# Mutating a nanobody against a DUF3717 protein

The target was a DUF3717 domain-containing protein from Burkholderiales.

Target sequence: MDITLSELEEAINYWRSLRPSRGEERALSPEVDALATVYAMMIFKQEKTIPMEQIDHTSQQLLESWRNKGN

Starting nanobody, numbered sequentially along the chain: QVQLVESGGGLVQAGGSLRLSCAASRRLEDDVIMAWFRQAPGKEREFVAKINRSGGSTTYGDSVKGRFTISRDNAEYLVYLQMDSLKPEDTAVYYCAAVALTFGGKKIVTSDYWGQGTQVTVSS

Co-folded model of the target and the binder:
């Protein structure tokens, strides 16, 4: 199962609403940071999709939770 | 417009060390992932290392794990690549790169930036 940049953007926005940035530096929450890293690597490599199994375990769980948010 | 400028490249003997620096022309205030890539003659560009804005999340390419260290100075908008135990196969042009993510609404606005590169040559 592949994830797109658009889906990843939606997941990032979902987790940003639940885990807002904080502190003096406005540091991203660990959840948002994990997903933003996947997003950035896709930009660097000019990839529009990535297989879910190539994503780190933490980010996979965050994406699965996002996809199931309307259950 | 942001410009990235690499420095610290040069000629070094195998087993030696170099430290590369990457400076941004202005403060990158959005959430930024900084990275190093390299390209040897006749090869495709290869991922070397990345670091997030906070400095707490780093990832390395398999060929450099344990030998290279990426770090950043948050106050100075500087990213470093410490390269130890250098091998002739590390010879390449090293590029600094950044992706800035702006979370100003429901859309994530992205900008990517690339430096012009700095040559690293490792002799036997």
């Amino acid at each position: 199962m592949d994830i797109t940049l658009s889906e990843l953007e939606e997941a990032i926005n979902y987790w940003r609403s639940l885990r807002p940035s904080r502190g003096e530096e406005r540091a991203l929450s660990p959840e948002v940071d994990a997903l933003a890293t996947v997003y950035a690597m896709m930009i660097f490599k000019q990839e529009k999709t990535i297989p879910m199994e190539q994503i780190d375990h933490t980010s996979q769980q965050l994406l699965e939770s996002w996809r199931n948010k309307g259950n | 417009q942001v410009q990235l400028v690499e420095s610290g490249g040069g000629l070094v003997q195998a087993g030696g060390s170099l430290r590369l620096s990457c400076a941004a022309s202005r403060r990158l205030e959005d959430d930024v992932i900084m990275a190093w890539f390299r390209q040897a003659p006749g090869k495709e560009r290869e991922f070397v290392a990345k670091i997030n804005r906070s400095g707490g999340s780093t990832t390395y390419g398999d060929s450099v794990k344990g030998r290279f260290t990426i770090s950043r100075d948050n106050a100075e908008y500087l990213v470093y690549l410490q390269m130890d135990s250098l091998k002739p196969e590390d010879t390449a042009v090293y590029y600094c790169a950044a992706v800035a993510l702006t979370f100003g609404g429901k859309k994530i606005v992205t900008s990517d930036y690339w430096g012009q590169g700095t040559q690293v040559t490792v002799s036997s």

All structures and binding effects were computed, not measured.

1. In a word, the predicted effect of Asn52→His + Thr110→Asp was neutral. In CDR2, Asn52 had hydrogen-bonded to target Asp33, whereas histidine lay against target Leu28. In CDR3, Thr110 had rested on target Tyr39, while aspartate found no stable partner. The binder also lost backbone hydrogen bonds from Phe103 to target Arg16 and from Ile108 to target Glu9. These losses did not explain the unchanged outcome. The starting design remained the reference.

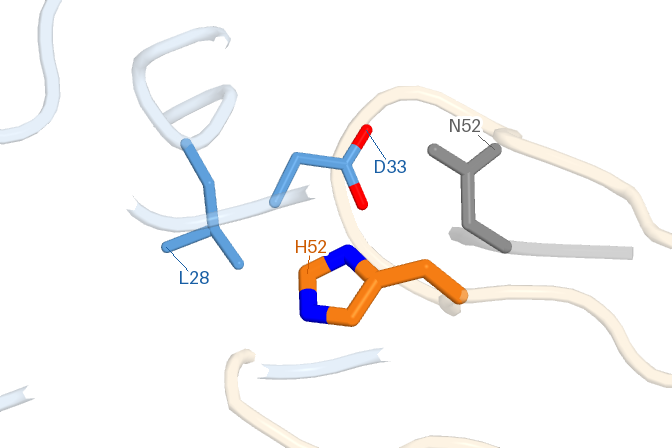
Asn52→His near target Leu28 and Asp33, with the old side chain gray, the new one orange and target residues blue. In every panel, a dashed line is a polar contact in that particular model; the text follows the consensus of the predictions, so the two can differ.

2. Asn52→Glu + Val99→His was a large predicted regression from the reference. The mutant could not be placed reliably on the target. Glutamate may have been repelled by target Asp33, the former partner of Asn52. Val99, in CDR3, had sat among target Ala40, Ile43 and Phe44, a nonpolar patch that might not suit a bulky, polar histidine. Either mutation could have been responsible.

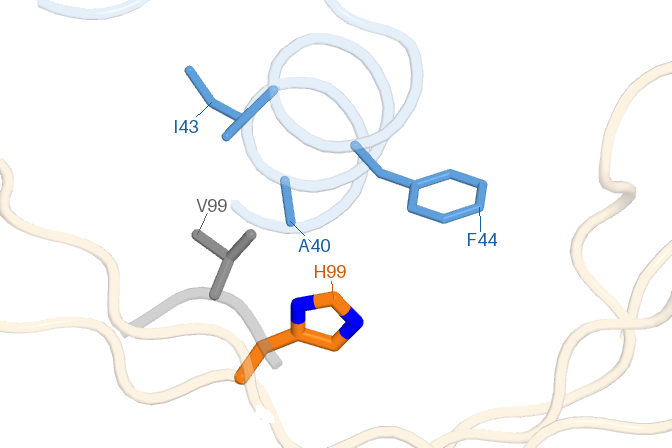
Val99→His with target Ala40, Ile43 and Phe44.

3. With Asn52→Lys + Ile108→Val, the binder was expected to bind less avidly. No dependable binding arrangement emerged. Lysine complemented the charge of target Asp33, but was much longer than the asparagine it replaced. Valine shortened a CDR3 side chain that had contacted target Glu9 and Ile12. The two effects could not be separated.

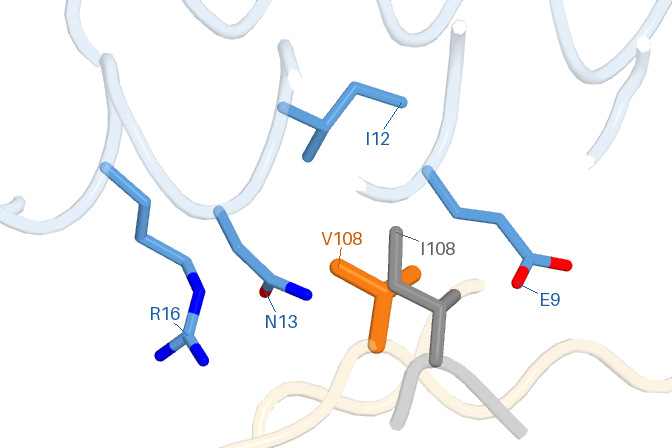
Ile108→Val with target Glu9, Ile12, Asn13 and Arg16.

4. With Phe103→Tyr in place, the modelled binder appeared to match the reference. This CDR3 phenylalanine had lain against target Ile12, Arg16 and Leu28, with a backbone hydrogen bond to Arg16. Tyrosine kept only the packing against Ile12 and Arg16. The added hydroxyl seemed tolerable in this background, but the mutation was not kept.

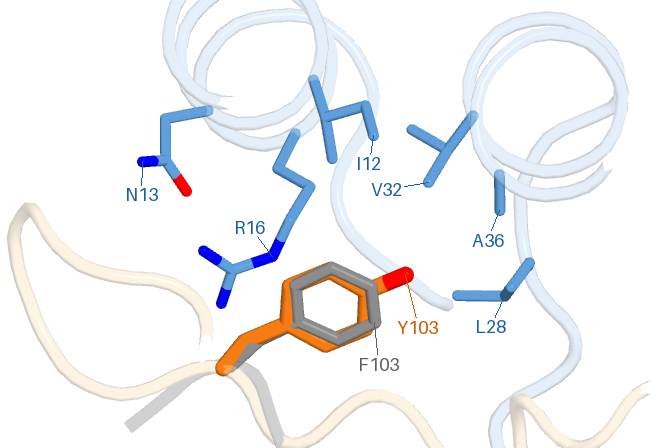
Phe103→Tyr with target Ile12, Asn13, Arg16, Leu28, Val32 and Ala36.

5. The Lys107→Thr mutant probably bound about as strongly as the reference, according to the prediction. Lys107, in CDR3, had only grazed target Glu9, and threonine only grazed target Asn13. The backbone bond from binder Phe103 to target Arg16 disappeared without evident cost. Position 107 therefore seemed peripheral, and the reference stood.

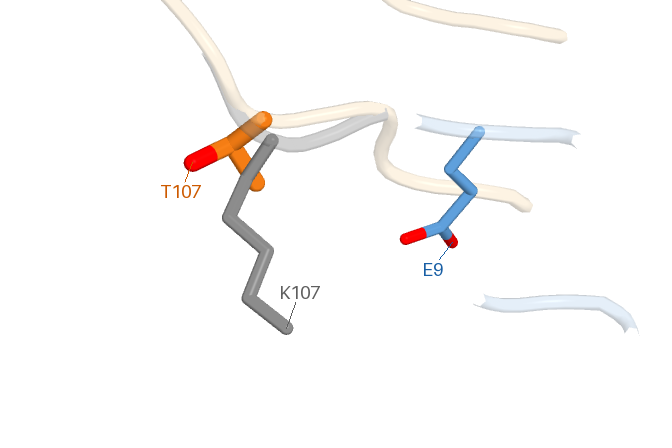
Lys107→Thr beside target Glu9.

6. The one-word prediction for Leu101→His + Phe103→Leu was worse. The model gave no trustworthy complex. In the reference, CDR3 residue Leu101 had covered target Ala36 and Tyr39, while Phe103 had spanned target Ile12, Arg16 and Leu28. One mutation added polarity and the other removed an aromatic ring, so either might have weakened the loop's hydrophobic packing.

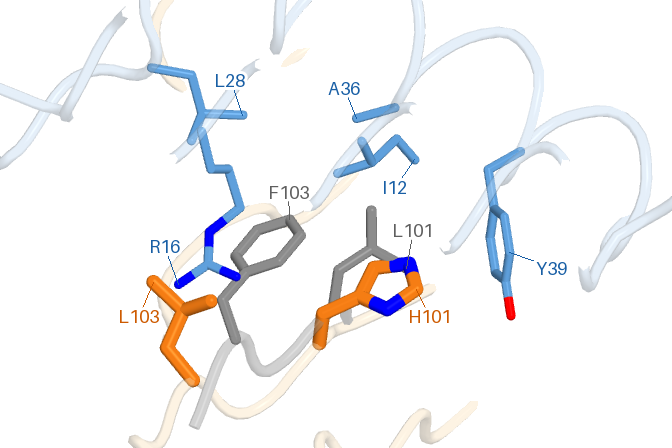
Leu101→His + Phe103→Leu laid onto the reference pose, with target Ile12, Arg16, Leu28, Ala36 and Tyr39.

7. Val99→Pro + Lys107→Gly marked a steep predicted decline from the reference. The binder's position became uncertain. Proline constrains the backbone and lacks an amide hydrogen, so it may have distorted CDR3 where Val99 met target Ala40, Ile43 and Phe44. Position 107 had already tolerated threonine, although glycine could have added unwelcome flexibility.

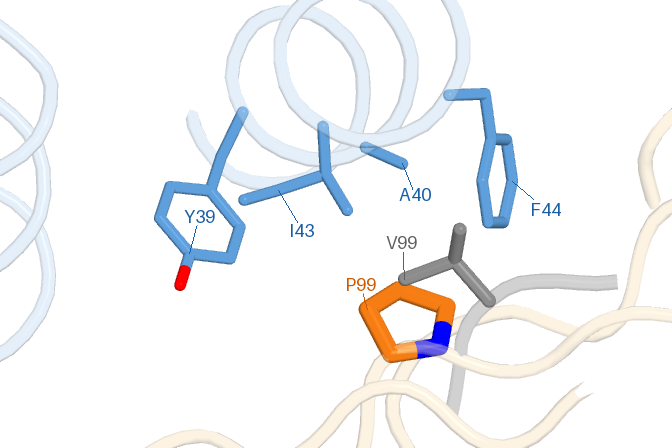
Val99→Pro with target Tyr39, Ala40, Ile43 and Phe44.

8. With Asp31→Ile + Ala97→Phe, the binder might well have bound less avidly, the model suggested. It did not settle into a credible orientation. Asp31, in CDR1, had touched target Leu28, a plausible neighbor for isoleucine. Ala97, at the base of CDR3, had touched target Phe44 with just a methyl group, so a whole ring may have crowded that spot. Neither mutation was tested alone.

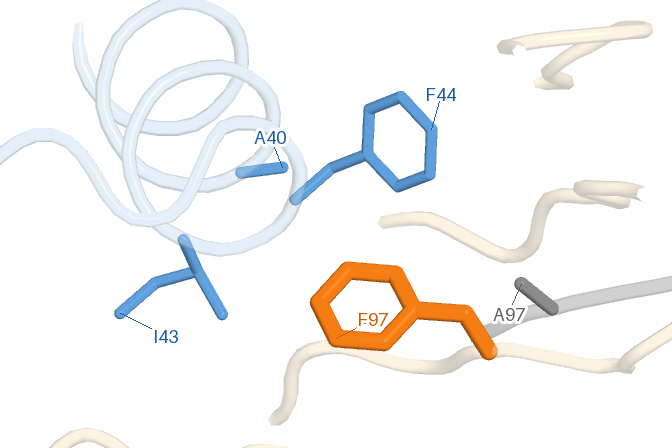
Ala97→Phe with target Ala40, Ile43 and Phe44.

9. With Ser54→Arg + Lys107→Thr in place, the binder was predicted to outbind the reference. Ser54, in CDR2, had lacked a consistent partner. Arginine reached a target loop, hydrogen-bonding to the backbone of Glu25 and lying against Arg26. Binder Gly55 gained a backbone hydrogen bond to the same glutamate, and framework Arg72 formed a salt bridge with it, although binder Phe103 lost its backbone bond to target Arg16. Thr107 merely brushed target Glu9 and had been neutral alone, so Arg54 was the likelier source of the gain. This mutant became the reference, and both mutations were carried forward.

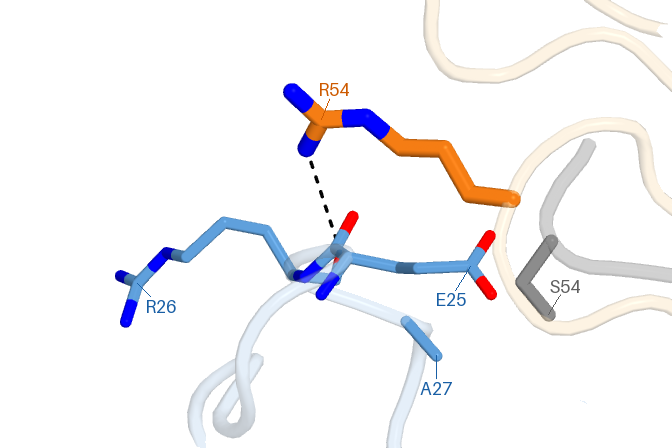
Ser54→Arg with target Glu25, Arg26 and Ala27, the old binder laid onto the new pose.

10. The Phe103→Tyr mutant was predicted to bind less strongly than the new reference. Of the ring's three target partners, Ile12, Arg16 and Leu28, tyrosine retained only Arg16. Binder Arg54 picked up contacts with target Glu25 and Ala27, evidently too little to compensate. Since this mutation had been neutral in the starting design, its cost seemed to depend on the rest of the binder.

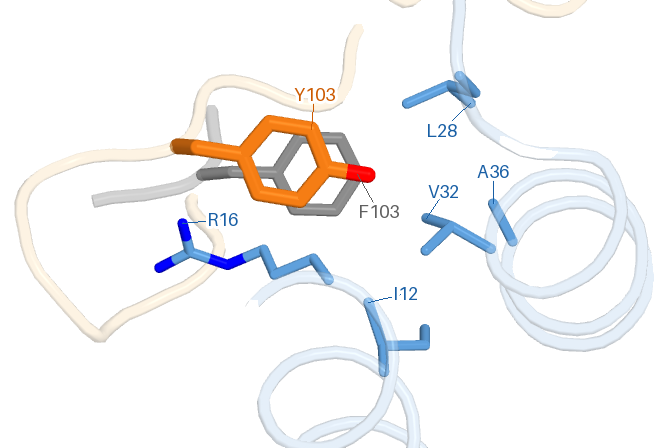
Phe103→Tyr with target Ile12, Arg16, Leu28, Val32 and Ala36.

11. Summed up in a word, the computed result of Arg53→Asn + Val99→Met was worse. Methionine preserved valine's contacts with target Ala40, Ile43 and Phe44, while CDR2 position 53 went from skimming target Glu25 to having no lasting contact. Binder Gly55 and Arg72 both lost their bonds to Glu25, and binder Lys50 no longer packed against target Met41. New contacts, including a salt bridge from binder Asp30 to target Arg26, did not make up the difference. A looser hold on Glu25 was a plausible cause, but could not be assigned to either mutation.

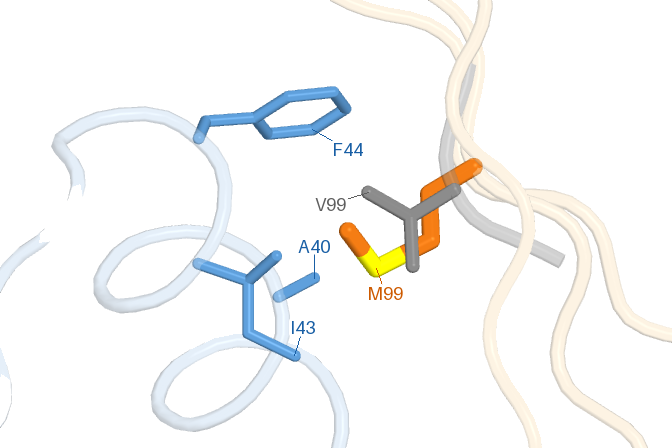
Val99→Met with target Ala40, Ile43 and Phe44.

12. Ile33→Ser + Gly55→Ala was a severe regression in predicted binding. The model could not dock the mutant convincingly. In CDR1, Ile33 had supplied nonpolar bulk against target Ala40, which a small, polar serine would struggle to replace. Alanine added a methyl group where the Gly55 backbone had bonded to target Glu25. Either change might have disrupted the fit.

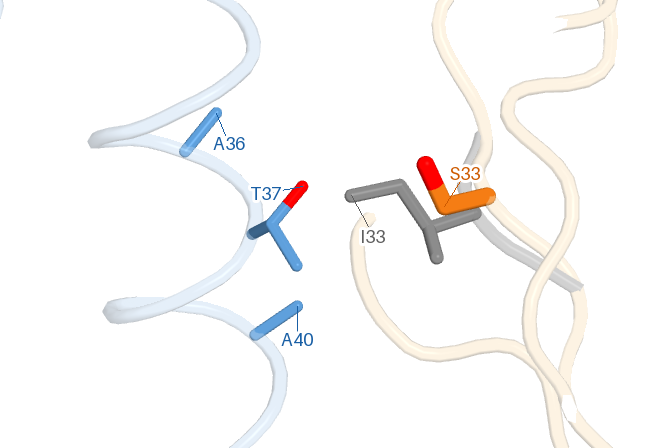
Ile33→Ser laid onto the reference pose, with target Ala36, Thr37 and Ala40.

13. With Arg54→Thr + Val99→Thr, the binder was expected to bind far less avidly. No reliable complex was obtained. Thr54 was probably too short to reproduce arginine's contacts with target Glu25 and Arg26. Thr99 kept valine's shape but would bring a hydroxyl to the nonpolar patch of target Ala40, Ile43 and Phe44. Their separate costs remained unknown.

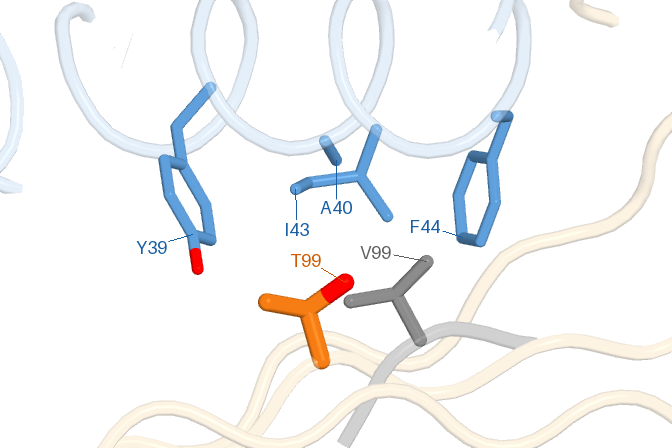
Val99→Thr with target Tyr39, Ala40, Ile43 and Phe44.

14. With Gly55→Thr in place, the modelled binder appeared to fall far short of the reference. Threonine lost the backbone bond to target Glu25 and made only glancing contact with target Asp33. The salt bridge from binder Arg72 to Glu25 also vanished. New contacts from binder Gly105 to target Arg16 and from binder Ile108 to target Tyr39 did not offset this. Together with the alanine-containing mutant, the result suggested that CDR2 needed glycine's small size or backbone freedom here.

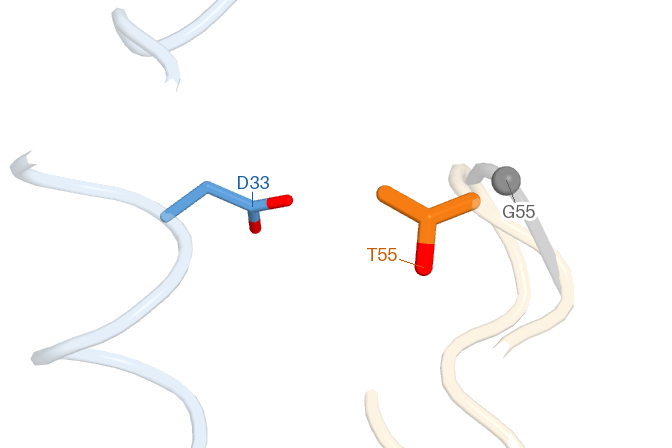
Gly55→Thr near target Asp33, the old binder laid onto the new pose.

15. The Asp112→Leu mutant probably bound more strongly, by the model's estimate. Near the end of CDR3, Asp112 had held a charged group against target Ile43. Leucine contacted both Ile43 and target Phe44, and binder Gly105 gained a backbone hydrogen bond to target Asn13. Leucine is close to aspartate in size and branching, so the gain likely came from covering a hydrophobic patch without having to strip water from a charge. This mutant became the reference.

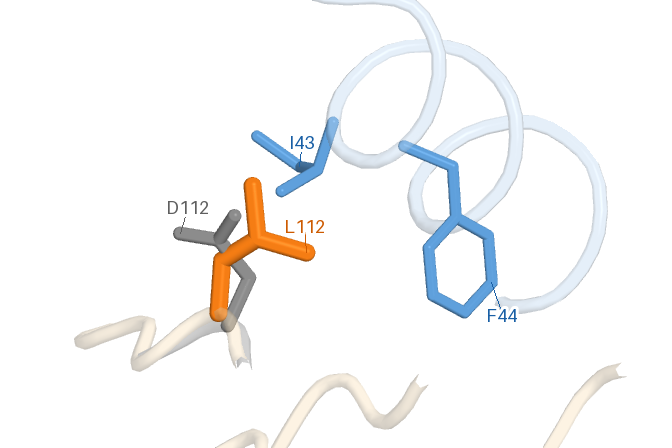
Asp112→Leu with target Ile43 and Phe44.

16. The predicted verdict on Ile108→Val + Thr110→Tyr was, in a word, neutral. Ile108 had contacted target Glu9, Ile12 and Tyr39, and valine gave up Ile12. Tyr110 kept threonine's contact with Tyr39 and also reached target Ile43. The bond from binder Gly105 to target Asn13 was lost. Gains and losses may have balanced, and neither mutation was kept.

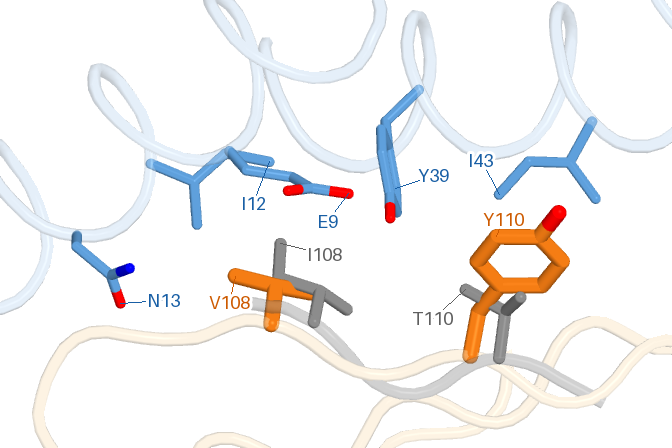
Ile108→Val + Thr110→Tyr with target Glu9, Ile12, Asn13, Tyr39 and Ile43.

17. Ile108→Val alone was a predicted step down from the reference. One carbon shorter, valine lost target Ile12 and scarcely reached target Glu9 and Tyr39. Binder Phe103 also lost contact with target Leu28, and binder Gly105 lost its bond to target Asn13. Isoleucine's extra reach apparently helped seat CDR3, and Tyr110 had perhaps compensated for its absence in the preceding mutant.

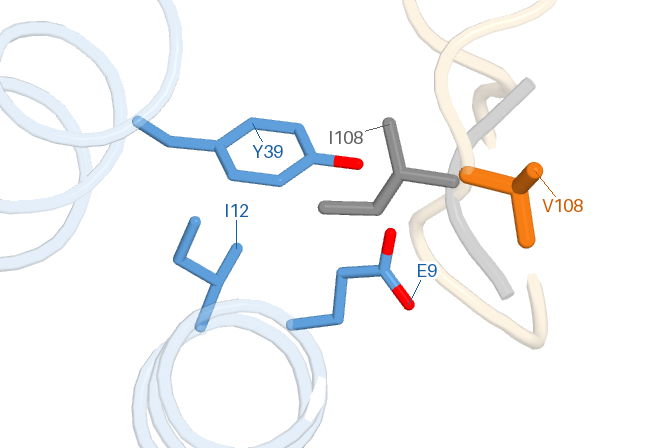
Ile108→Val with target Glu9, Ile12 and Tyr39.

18. With Phe103→Tyr, the binder was now predicted to bind far less avidly. Tyrosine retained target Ile12 and Arg16 but again missed Leu28. More distant contacts went too: binder Lys50 with target Met41, binder Gly55 with target Glu25, and binder Gly105 with target Asn13. The local packing resembled that of the neutral fourth mutant, so it could not explain the large drop by itself. The hydroxyl may have shifted an interface that now had more contacts to lose.

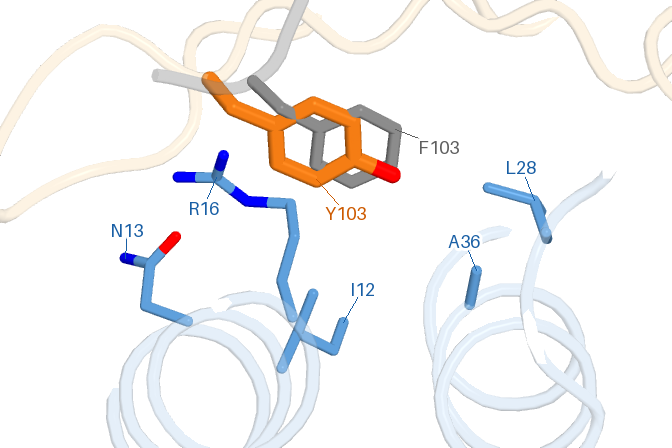
Phe103→Tyr with target Ile12, Asn13, Arg16, Leu28 and Ala36.

19. With Thr110→Tyr alone in place, the binder appeared to equal the reference in predicted binding. The larger side chain kept target Tyr39 and added target Ile43. There was evidently room for a ring, but the extra contact brought no clear benefit, and the mutation was not kept.

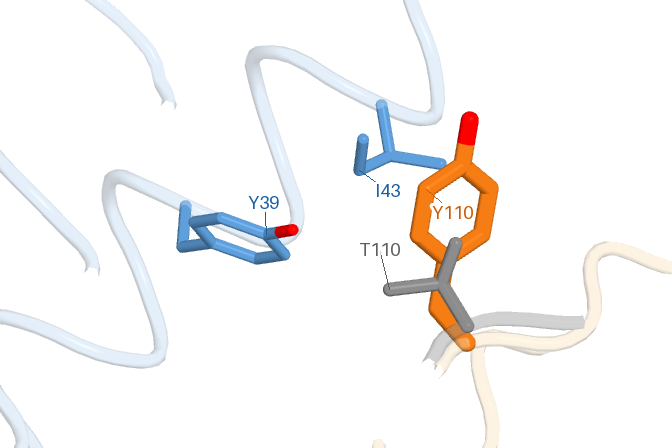
Thr110→Tyr with target Tyr39 and Ile43.

The best design overall was mutant 15, carrying Ser54→Arg + Lys107→Thr + Asp112→Leu. It was predicted to bind far better than the starting design, although its modelled interface was only moderately certain.

Final sequence: QVQLVESGGGLVQAGGSLRLSCAASRRLEDDVIMAWFRQAPGKEREFVAKINRRGGSTTYGDSVKGRFTISRDNAEYLVYLQMDSLKPEDTAVYYCAAVALTFGGKTIVTSLYWGQGTQVTVSS

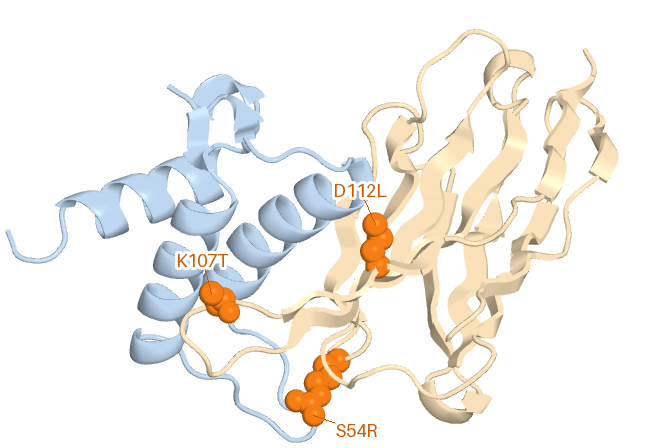
The final complex, with the target pale blue, the binder pale orange and the side chains that differ from the start as orange spheres.

The predictions favored, first, nonpolar cover for the target helix bearing Tyr39, Ala40, Met41, Ile43 and Phe44. Binder Val99 and Leu112 met Ile43 and Phe44, with binder Ala35, Phe37, Ala97 and Trp114 also surrounding Phe44. Binder Ile33, Phe47 and Leu101 covered Ala40, Met41 and Tyr39, respectively. Leucine was preferred to aspartate at 112, and every mutant that replaced Val99 fared worse, though each carried a second mutation.

Second, they favored polar partners for the target's acidic residues. A long arginine at binder position 54, glycine at 55 and Arg72 held the target loop around Glu25 and Arg26. Binder Lys50, Asn52 and Ser57 engaged target Asp33.

Third, they favored a CDR3 with Phe103 against target Ile12, Arg16 and Leu28, Ile108 against target Glu9, Ile12 and Tyr39, and backbone bonds from binder Gly105 and Lys106 to target Asn13. Binder positions 107 and 110 tolerated some change. The predictions argued against adding a side chain at 55, shortening Ile108 without compensation, and placing tyrosine at 103 once Arg54 and Thr107 were present.